The binder covers a partly helical surface of a bacterial heme-binding protein, where aromatic and aliphatic side chains lie among lysines, arginines and glutamates. It is an 82-residue minibinder that meets this target with helices 1 and 3. All structures and binding effects described here come from computer prediction, and none was measured in a laboratory.

Target sequence: MRFLTSSTLALLLMTTSHSYAESRPFLTAADALNGLQGCYKMAEKNGWNLAITIIDRGANTVSSLRMDNALSAASTGAELKAQTALAWGSSTSRVAEIVKKKPEFNQFPGLLPIAGGEPITAPDGTLIGAVGVAGGLTLHDQECAKAAVAAMQ

Starting binder sequence: DEDEEKLDKLIKEFLEAIKEYEDYKKFRRNPRRRREVKAIIEDVLKKVEELLSEVEDEEIKEILELMANRLKNMIDYIEDNQ

In silico complex, binder last:
């Protein structure tokens, strides 16, 4: 009867190892569509005219939306905020606070340390992408970006 | 104070590491250059983590944590593109 315990333990180790090797969280297109809807619904309710960009871990755009009355510059701002949130693994409002204390962090082009960028993390804490929102007040951009992230969860 | 001076020195190294990383990304260098840039970033990350373990000032900790996050993401990018 004790011989069965060794075989079952080996099987459990093989299944856990196999499971770890096959799973890696990533940002899906469906998540990115849900993210657009989450921010869009909030912006419509509040009368905001925003641009939204959602990028994966490789900084590739998965989805984007410019609302009808958002200025074209808002699309560029949303992209830069998403890229900033991805690069720093942090909300761009937190990056902005640090840049105020250490202005030398402004040395690089393509950094936009202004509220409205939010990281997207999987339940295990893995960074899988980012959201950027621009075109409104920066606090409104941030709230919309957070609504996008919340709609993915 | 002494921790602030250590942070400012480390910020200079951090900014130089970012410059090396951005050059690597722009021109897609050979595998030797990729390993050199990764090693530069890892060295700075080690120093950031050492200082983070020593300091008590919460504002300095926040800056170091943000720097560490940036360095880790750069390492991950290099590893994903080997």
């Amino acid at each position: 009867m004790r011989f069965l315990t060794s075989s079952t333990l080996a099987l459990l180790l093989m299944t856990t190892s196999h499971s770890y090797a096959e799973s890696r969280p990533f940002l899906t297109a469906a998540d990115a569509l849900n993210g657009l809807q989450g921010c869009y619904k909030m912006a419509e309710k509040n009368g905001w005219n925003l641009a939204i960009t959602i990028i994966d871990r490789g900084a590739n755009t998965v989805s984007s939306l410019r609302m009808d009355n958002a200025l074209s510059a808002a699309s560029t701002g949303a992209e830069l905020k998403a890229q900033t949130a991805l690069a720093w693994g942090s909300s761009t409002s937190r990056v902005a606070e640090i840049v105020k204390k250490k202005p030398e962090f402004n040395q690089f082009p393509g950094l936009l340390p202004i509220a409205g960028g939010e990281p997207i993390t999987a339940p295990d804490g893995t960074l899988i992408g980012a959201v950027g929102v621009a075109g409104g007040l920066t606090l409104h951009d941030q709230e919309c970006a957070k609504a996008a992230v919340a709609a993915m969860q | 104070d002494e921790d602030e001076e250590k942070l400012d020195k480390l910020i200079k190294e951090f900014l130089e590491a970012i410059k090396e990383y951005e050059d690597y990304k722009k021109f897609r260098r050979n595998p030797r250059r990729r390993r050199e840039v990764k090693a530069i970033i890892e060295d700075v990350l080690k120093k950031v983590e050492e200082l983070l373990s020593e300091v008590e000032d919460e504002e300095i900790k926040e800056i170091l944590e943000l720097m560490a996050n940036r360095l880790k993401n750069m390492i991950d990018y290099i590893e994903d593109n080997q």

Each mutant is made from and compared with the current lead, meaning the best design so far, which at first is the starting binder. Substitutions are always in the binder.

What happens with R70W, which replaces a helix 3 arginine lying against the target's A87 and W88? Predicted binding is reduced, and the starting binder remains the current lead. The tryptophan keeps both contacts and reaches target F108, but binder L15 loses touch with F108 and the salt bridges along helix 3 rearrange. The ring may gain its contact at the expense of neighbouring ones, and it also removes the arginine's charged tip.

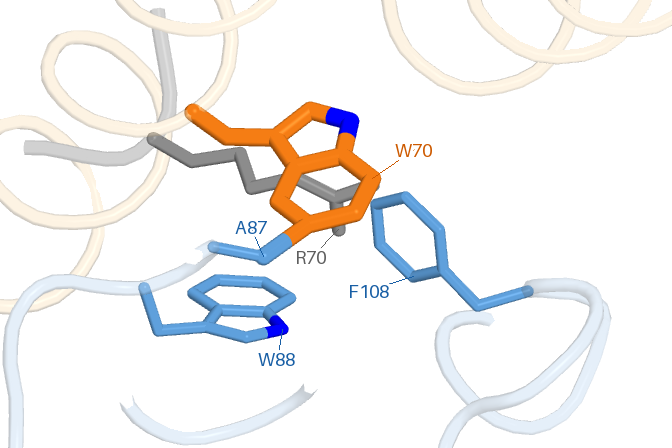
R70W is shown with target A87, W88 and F108, with the old side chain in gray, the new one in orange and target residues in blue. These views use one predicted model apiece and draw its polar contacts as dashes; only those that persist from model to model count as bonds in the text.

Binder N69, on helix 3, only grazes target A87, W88 and G89, so how does N69Y fare? This mutant has greatly reduced predicted binding and is dropped. The tyrosine does rest against target W88 and G89, so the contacts alone do not explain the loss. Possibly a rigid ring is hard to accommodate so close to the target's backbone.

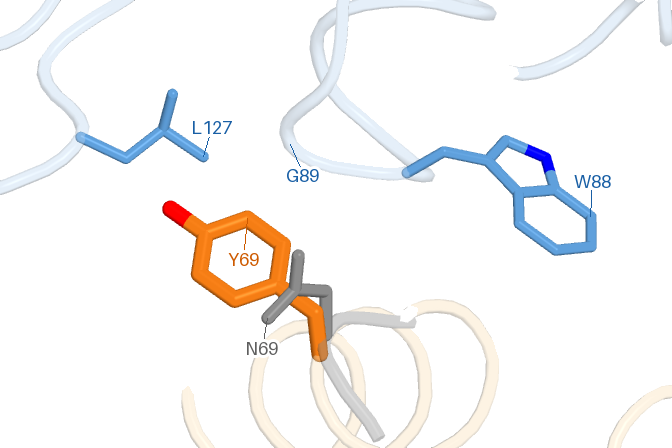
N69Y is shown beside target W88, G89 and L127.

What does E65P do at a helix 3 position that forms a salt bridge with target R94? It reduces predicted binding, so the glutamate stays. Proline makes no lasting contact with the target, and the adjacent binder L66 loses its contact with target V95. Besides removing a charge pair, proline lacks the backbone amide hydrogen that a helix uses, and it probably disturbs this turn.

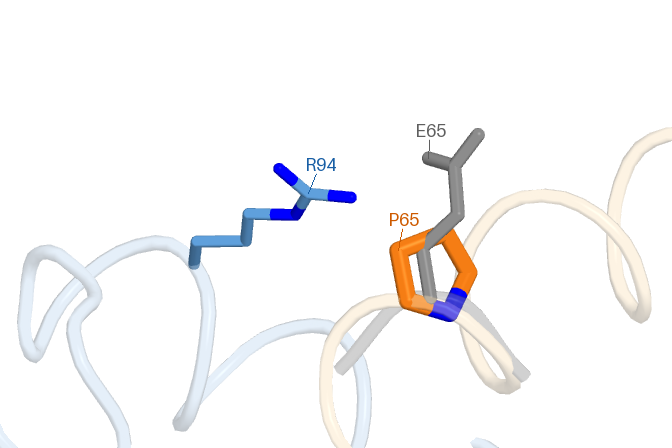
E65P appears with target R94.

Binder L66 sits on helix 3 against target W88, V95 and I98. What follows from L66N? Predicted binding is sharply reduced, and the substitution is discarded. The mutant cannot be placed reliably on the target, so there are no new contacts to read. Asparagine is close to leucine in size but polar, which suggests that this spot needs a hydrophobic side chain.

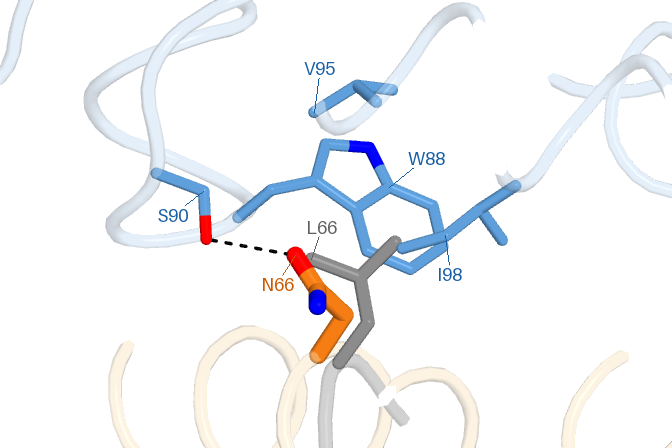
L66N is drawn among target W88, S90, V95 and I98.

How does L66R, a longer side chain in place of that same leucine, compare with the current lead? Here too predicted binding is greatly reduced, and leucine is retained. Again no dependable bound arrangement emerges. Arginine's aliphatic stem apparently cannot stand in for leucine, and both results fit a high cost for burying polar groups against target W88 and I98.

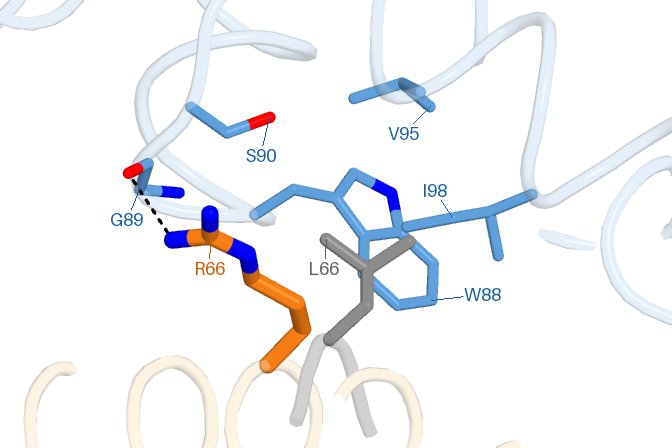
L66R is drawn among target W88, G89, S90, V95 and I98.

What is the effect of I63T, where the helix 3 isoleucine touches target I98, K102 and F105? Predicted binding is essentially unchanged, and the current lead stays as it is. Threonine still meets I98 and F105 but not K102, while binder E62 loses its salt bridge to target K101. A smaller side chain with the same beta branching seems to preserve enough of the packing.

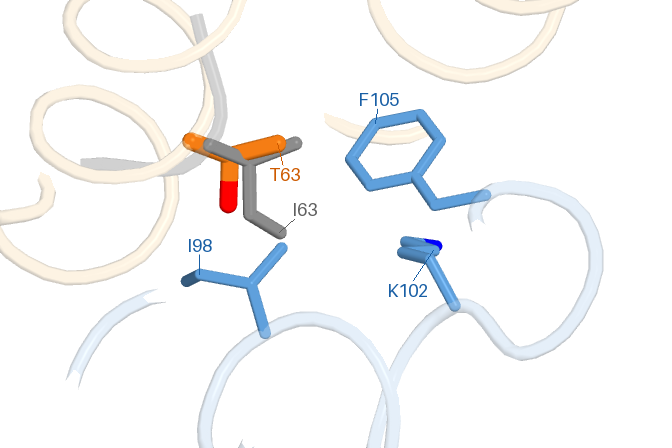
I63T is shown with target I98, K102 and F105.

On helix 3, binder E62 pairs with the charge of target K101. What does E62I bring? The result is reduced predicted binding, and the mutant is set aside. Isoleucine leans on target I98, but the salt bridge is gone and binder I63 no longer touches target F105. The added hydrophobic contact probably does not repay those losses.

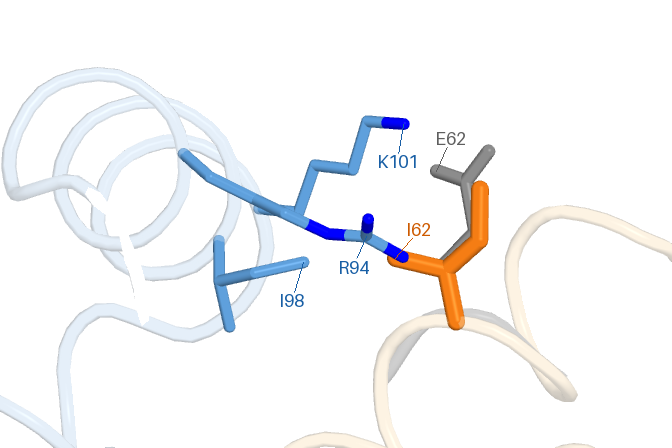
E62I appears beside target R94, I98 and K101.

What if I63Y puts an aromatic ring where isoleucine meets target I98, K102 and F105? Predicted binding is reduced, so isoleucine remains. Tyrosine contacts target I98, K101 and K102 but misses F105. On helix 1, binder F14 also loses F105, and binder E4 loses its salt bridge to K102. Since threonine is tolerated here, the likely trouble is bulk, which may shift how both helices sit.

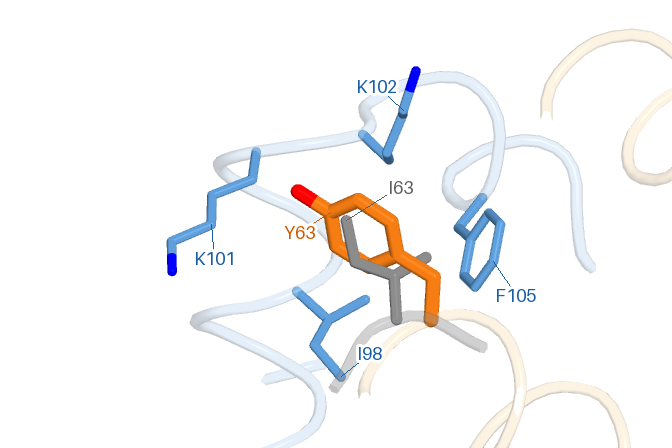
I63Y is shown with target I98, K101, K102 and F105.

How does N69Q fare, adding one methylene to the asparagine that skims target A87, W88 and G89? Predicted binding is improved, and this mutant becomes the current lead. Glutamine hydrogen-bonds to the backbone of target W88 and G89. Binder L15 and D80 gain contacts with target Q107 and R24, respectively, although binder N73 gives up its hydrogen bonds to the backbone of target L86 and A87. The longer, flexible amide probably reaches backbone groups that asparagine falls short of and tyrosine is not shaped to meet.

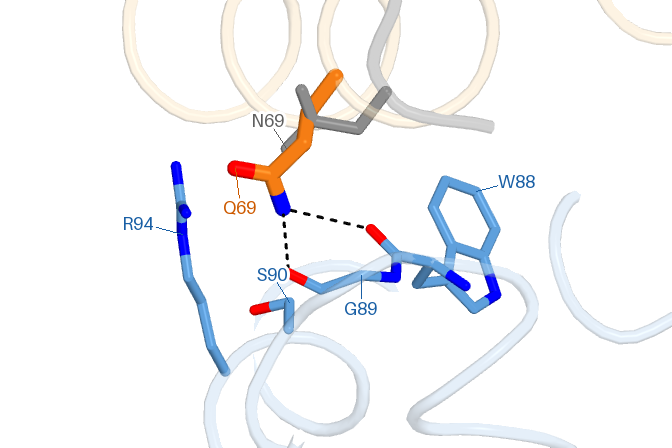
N69Q is drawn with target W88, G89, S90 and R94.

Binder K25, on helix 1, has no persistent contact with the target. What comes of K25F? Predicted binding is greatly improved, and the current lead now carries both N69Q and K25F. The phenylalanine makes no persistent target contact either, so direct packing does not explain the gain. Elsewhere, binder R70 gains a hydrogen bond to the backbone of target A87, and binder Y77 settles against target R57, while binder L15 and I63 lose target Q107 and K102, respectively. One possibility is that the ring steadies the binder's own fold and so adjusts how helix 3 is presented.

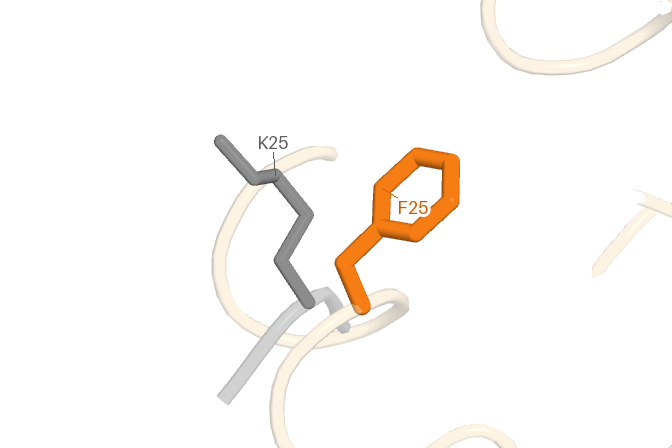
K25F is shown with no target residue near enough to draw.

What does I11Y do to a helix 1 position nestled against target K102, E104 and F105? It leaves predicted binding greatly reduced and is not kept. The prediction gives no trustworthy placement for the binder. A plausible reading is that compact isoleucine fits a space that cannot take a long ring with a polar tip.

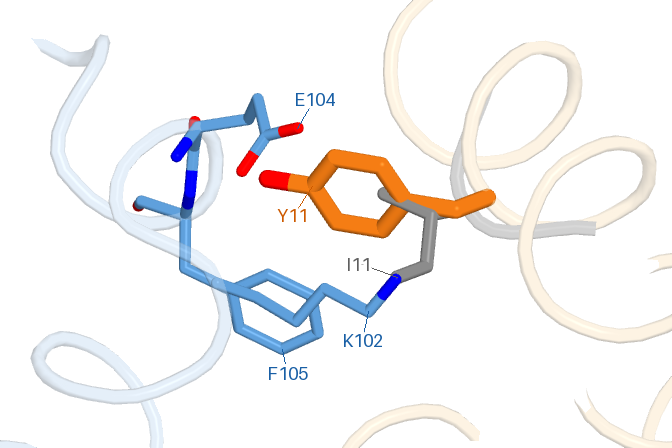
I11Y appears with target K102, E104 and F105.

Farther along helix 1, binder E22 just brushes target F108. How does E22D turn out? Predicted binding is about the same, and the current lead keeps its glutamate. The shorter aspartate has no regular target contact, and binder L15 loses its contact with target F105. Keeping the charge while trimming a side chain at the edge of the interface seems to matter little.

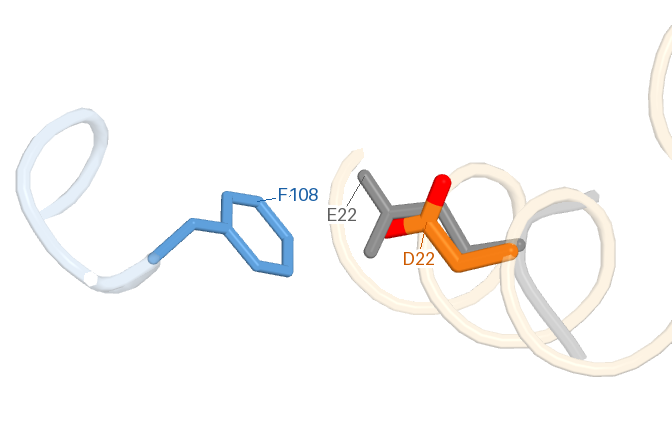
E22D is shown near target F108.

What happens when I18A shortens a helix 1 isoleucine that rests on target F108? The mutant shows reduced predicted binding and is passed over. Alanine still touches F108, and binder F14, L15 and E22 pick up contacts on the same target loop. However, binder L15 loses target F105, binder L66 loses target R94, and a backbone hydrogen bond between binder N73 and target R57 disappears. The binder may tilt to fill the vacated space, loosening its fit elsewhere.

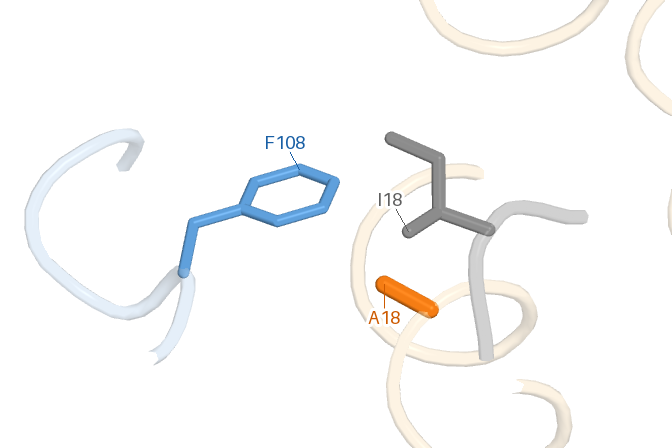
I18A is drawn beside target F108.

Binder M74, on helix 3, makes only glancing contact with target R57. What is the outcome of M74Q? Predicted binding is reduced, so methionine is retained. Glutamine has no sustained target contact, and binder N73 loses target L127 while binder L66 gains target V95. These small shifts do not clearly account for the result. Methionine may support the binder's internal packing in a way that a polar amide cannot.

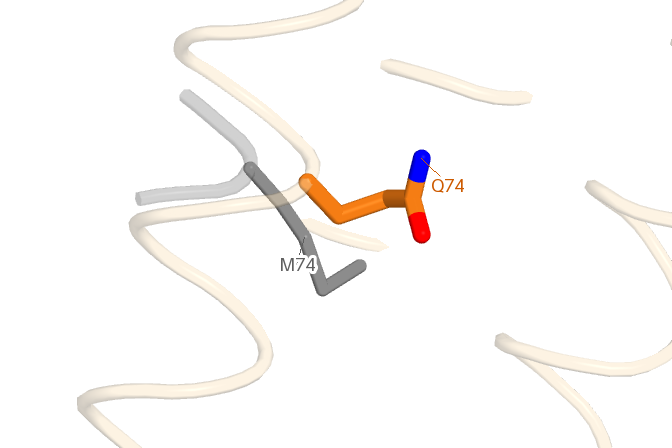
M74Q is shown without target residues, as none lies close enough.

How does Y77L affect a helix 3 position whose ring lies against target R57? Reduced predicted binding follows, and tyrosine stays. Leucine still touches R57, but binder R70 loses its hydrogen bond to the backbone of target A87, and binder N73 parts from target L127. A flat aromatic ring is generally a good partner for arginine's guanidinium group, and here it may hold this end of the helix in position better than leucine does.

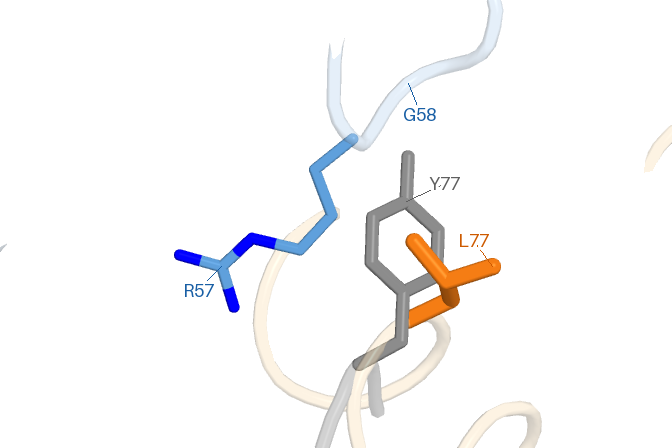
Y77L appears with target R57 and G58.

In the current lead, binder R70 lies against target A87 and W88 and hydrogen-bonds to the A87 backbone. What does R70M do? Predicted binding is strongly reduced, and the substitution is rejected. Methionine keeps the packing and adds target F108, but the hydrogen bond is lost. Helix 1 contacts also shift, with binder I11, F14 and L15 losing target E104, W88 and F105, respectively. Together with R70W, this suggests that extra hydrophobic contact cannot replace arginine's charged, hydrogen-bonding tip.

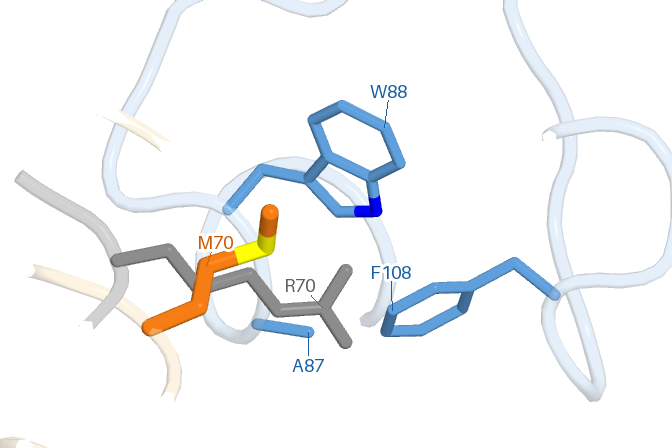
R70M is drawn with target A87, W88 and F108.

What results from F14N, at a helix 1 phenylalanine that touches both W88 and F105 of the target? Predicted binding is reduced by a wide margin, and the current lead stands. Asparagine contacts target F108 instead. Binder I11, L15 and I18 gain contacts on that loop, while I11 and L15 lose target E104 and L15 also loses target F105. The phenylalanine probably anchors helix 1 across the target's aromatic rings, which a small polar side chain cannot do.

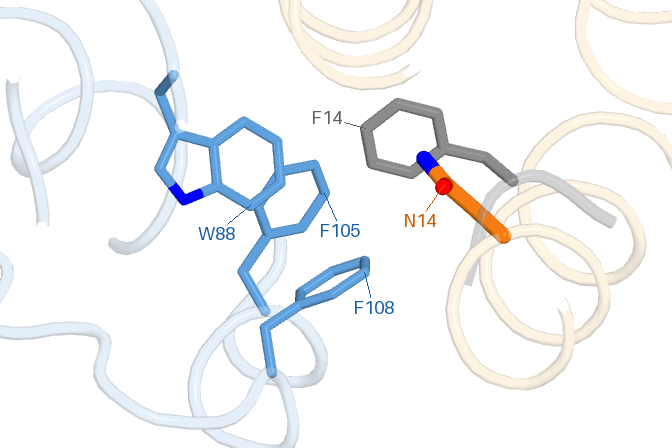
F14N is shown among target W88, F105 and F108.

The best design overall is the starting binder with K25F and N69Q. Its predicted binding is greatly improved over the start, and its interface is modelled with confidence.

Final binder sequence: DEDEEKLDKLIKEFLEAIKEYEDYFKFRRNPRRRREVKAIIEDVLKKVEELLSEVEDEEIKEILELMAQRLKNMIDYIEDNQ

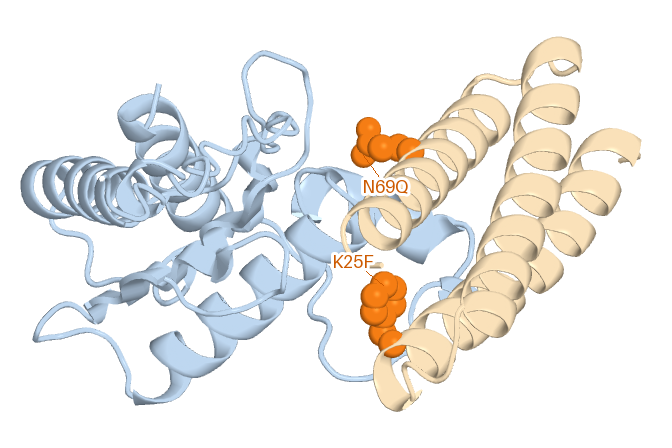
The whole final complex shows the target in pale blue and the binder in pale orange, with the side chains changed by K25F and N69Q as orange spheres.

The predictions favor a binder that covers target W88, I98, F105 and F108 with well-fitted hydrophobic side chains. On the binder, that means an aromatic F14, a nonpolar L66, a compact I11 and more bulk than alanine at position 18, with L15 and M67 adding contacts that no substitution probes. Binder position 63 accepts either isoleucine or the smaller threonine, and position 22 accepts either acidic residue.

Around that centre, the predictions favor polar side chains long enough to reach the target's backbone: binder Q69 for target W88 and G89, and binder R70 for target A87. They also favor binder Y77 against target R57, binder E65 opposite target R94, and glutamate over isoleucine at binder position 62, although that residue's starting salt bridge is absent from the final model. Hydrophobic F25 and M74 are preferred in the binder despite little or no target contact, perhaps because they support its fold. The changes to avoid, by these predictions, are polar residues at binder positions 14, 66 and 74, tyrosine at 11, 63 and 69, hydrophobic replacements for R70, and proline within helix 3.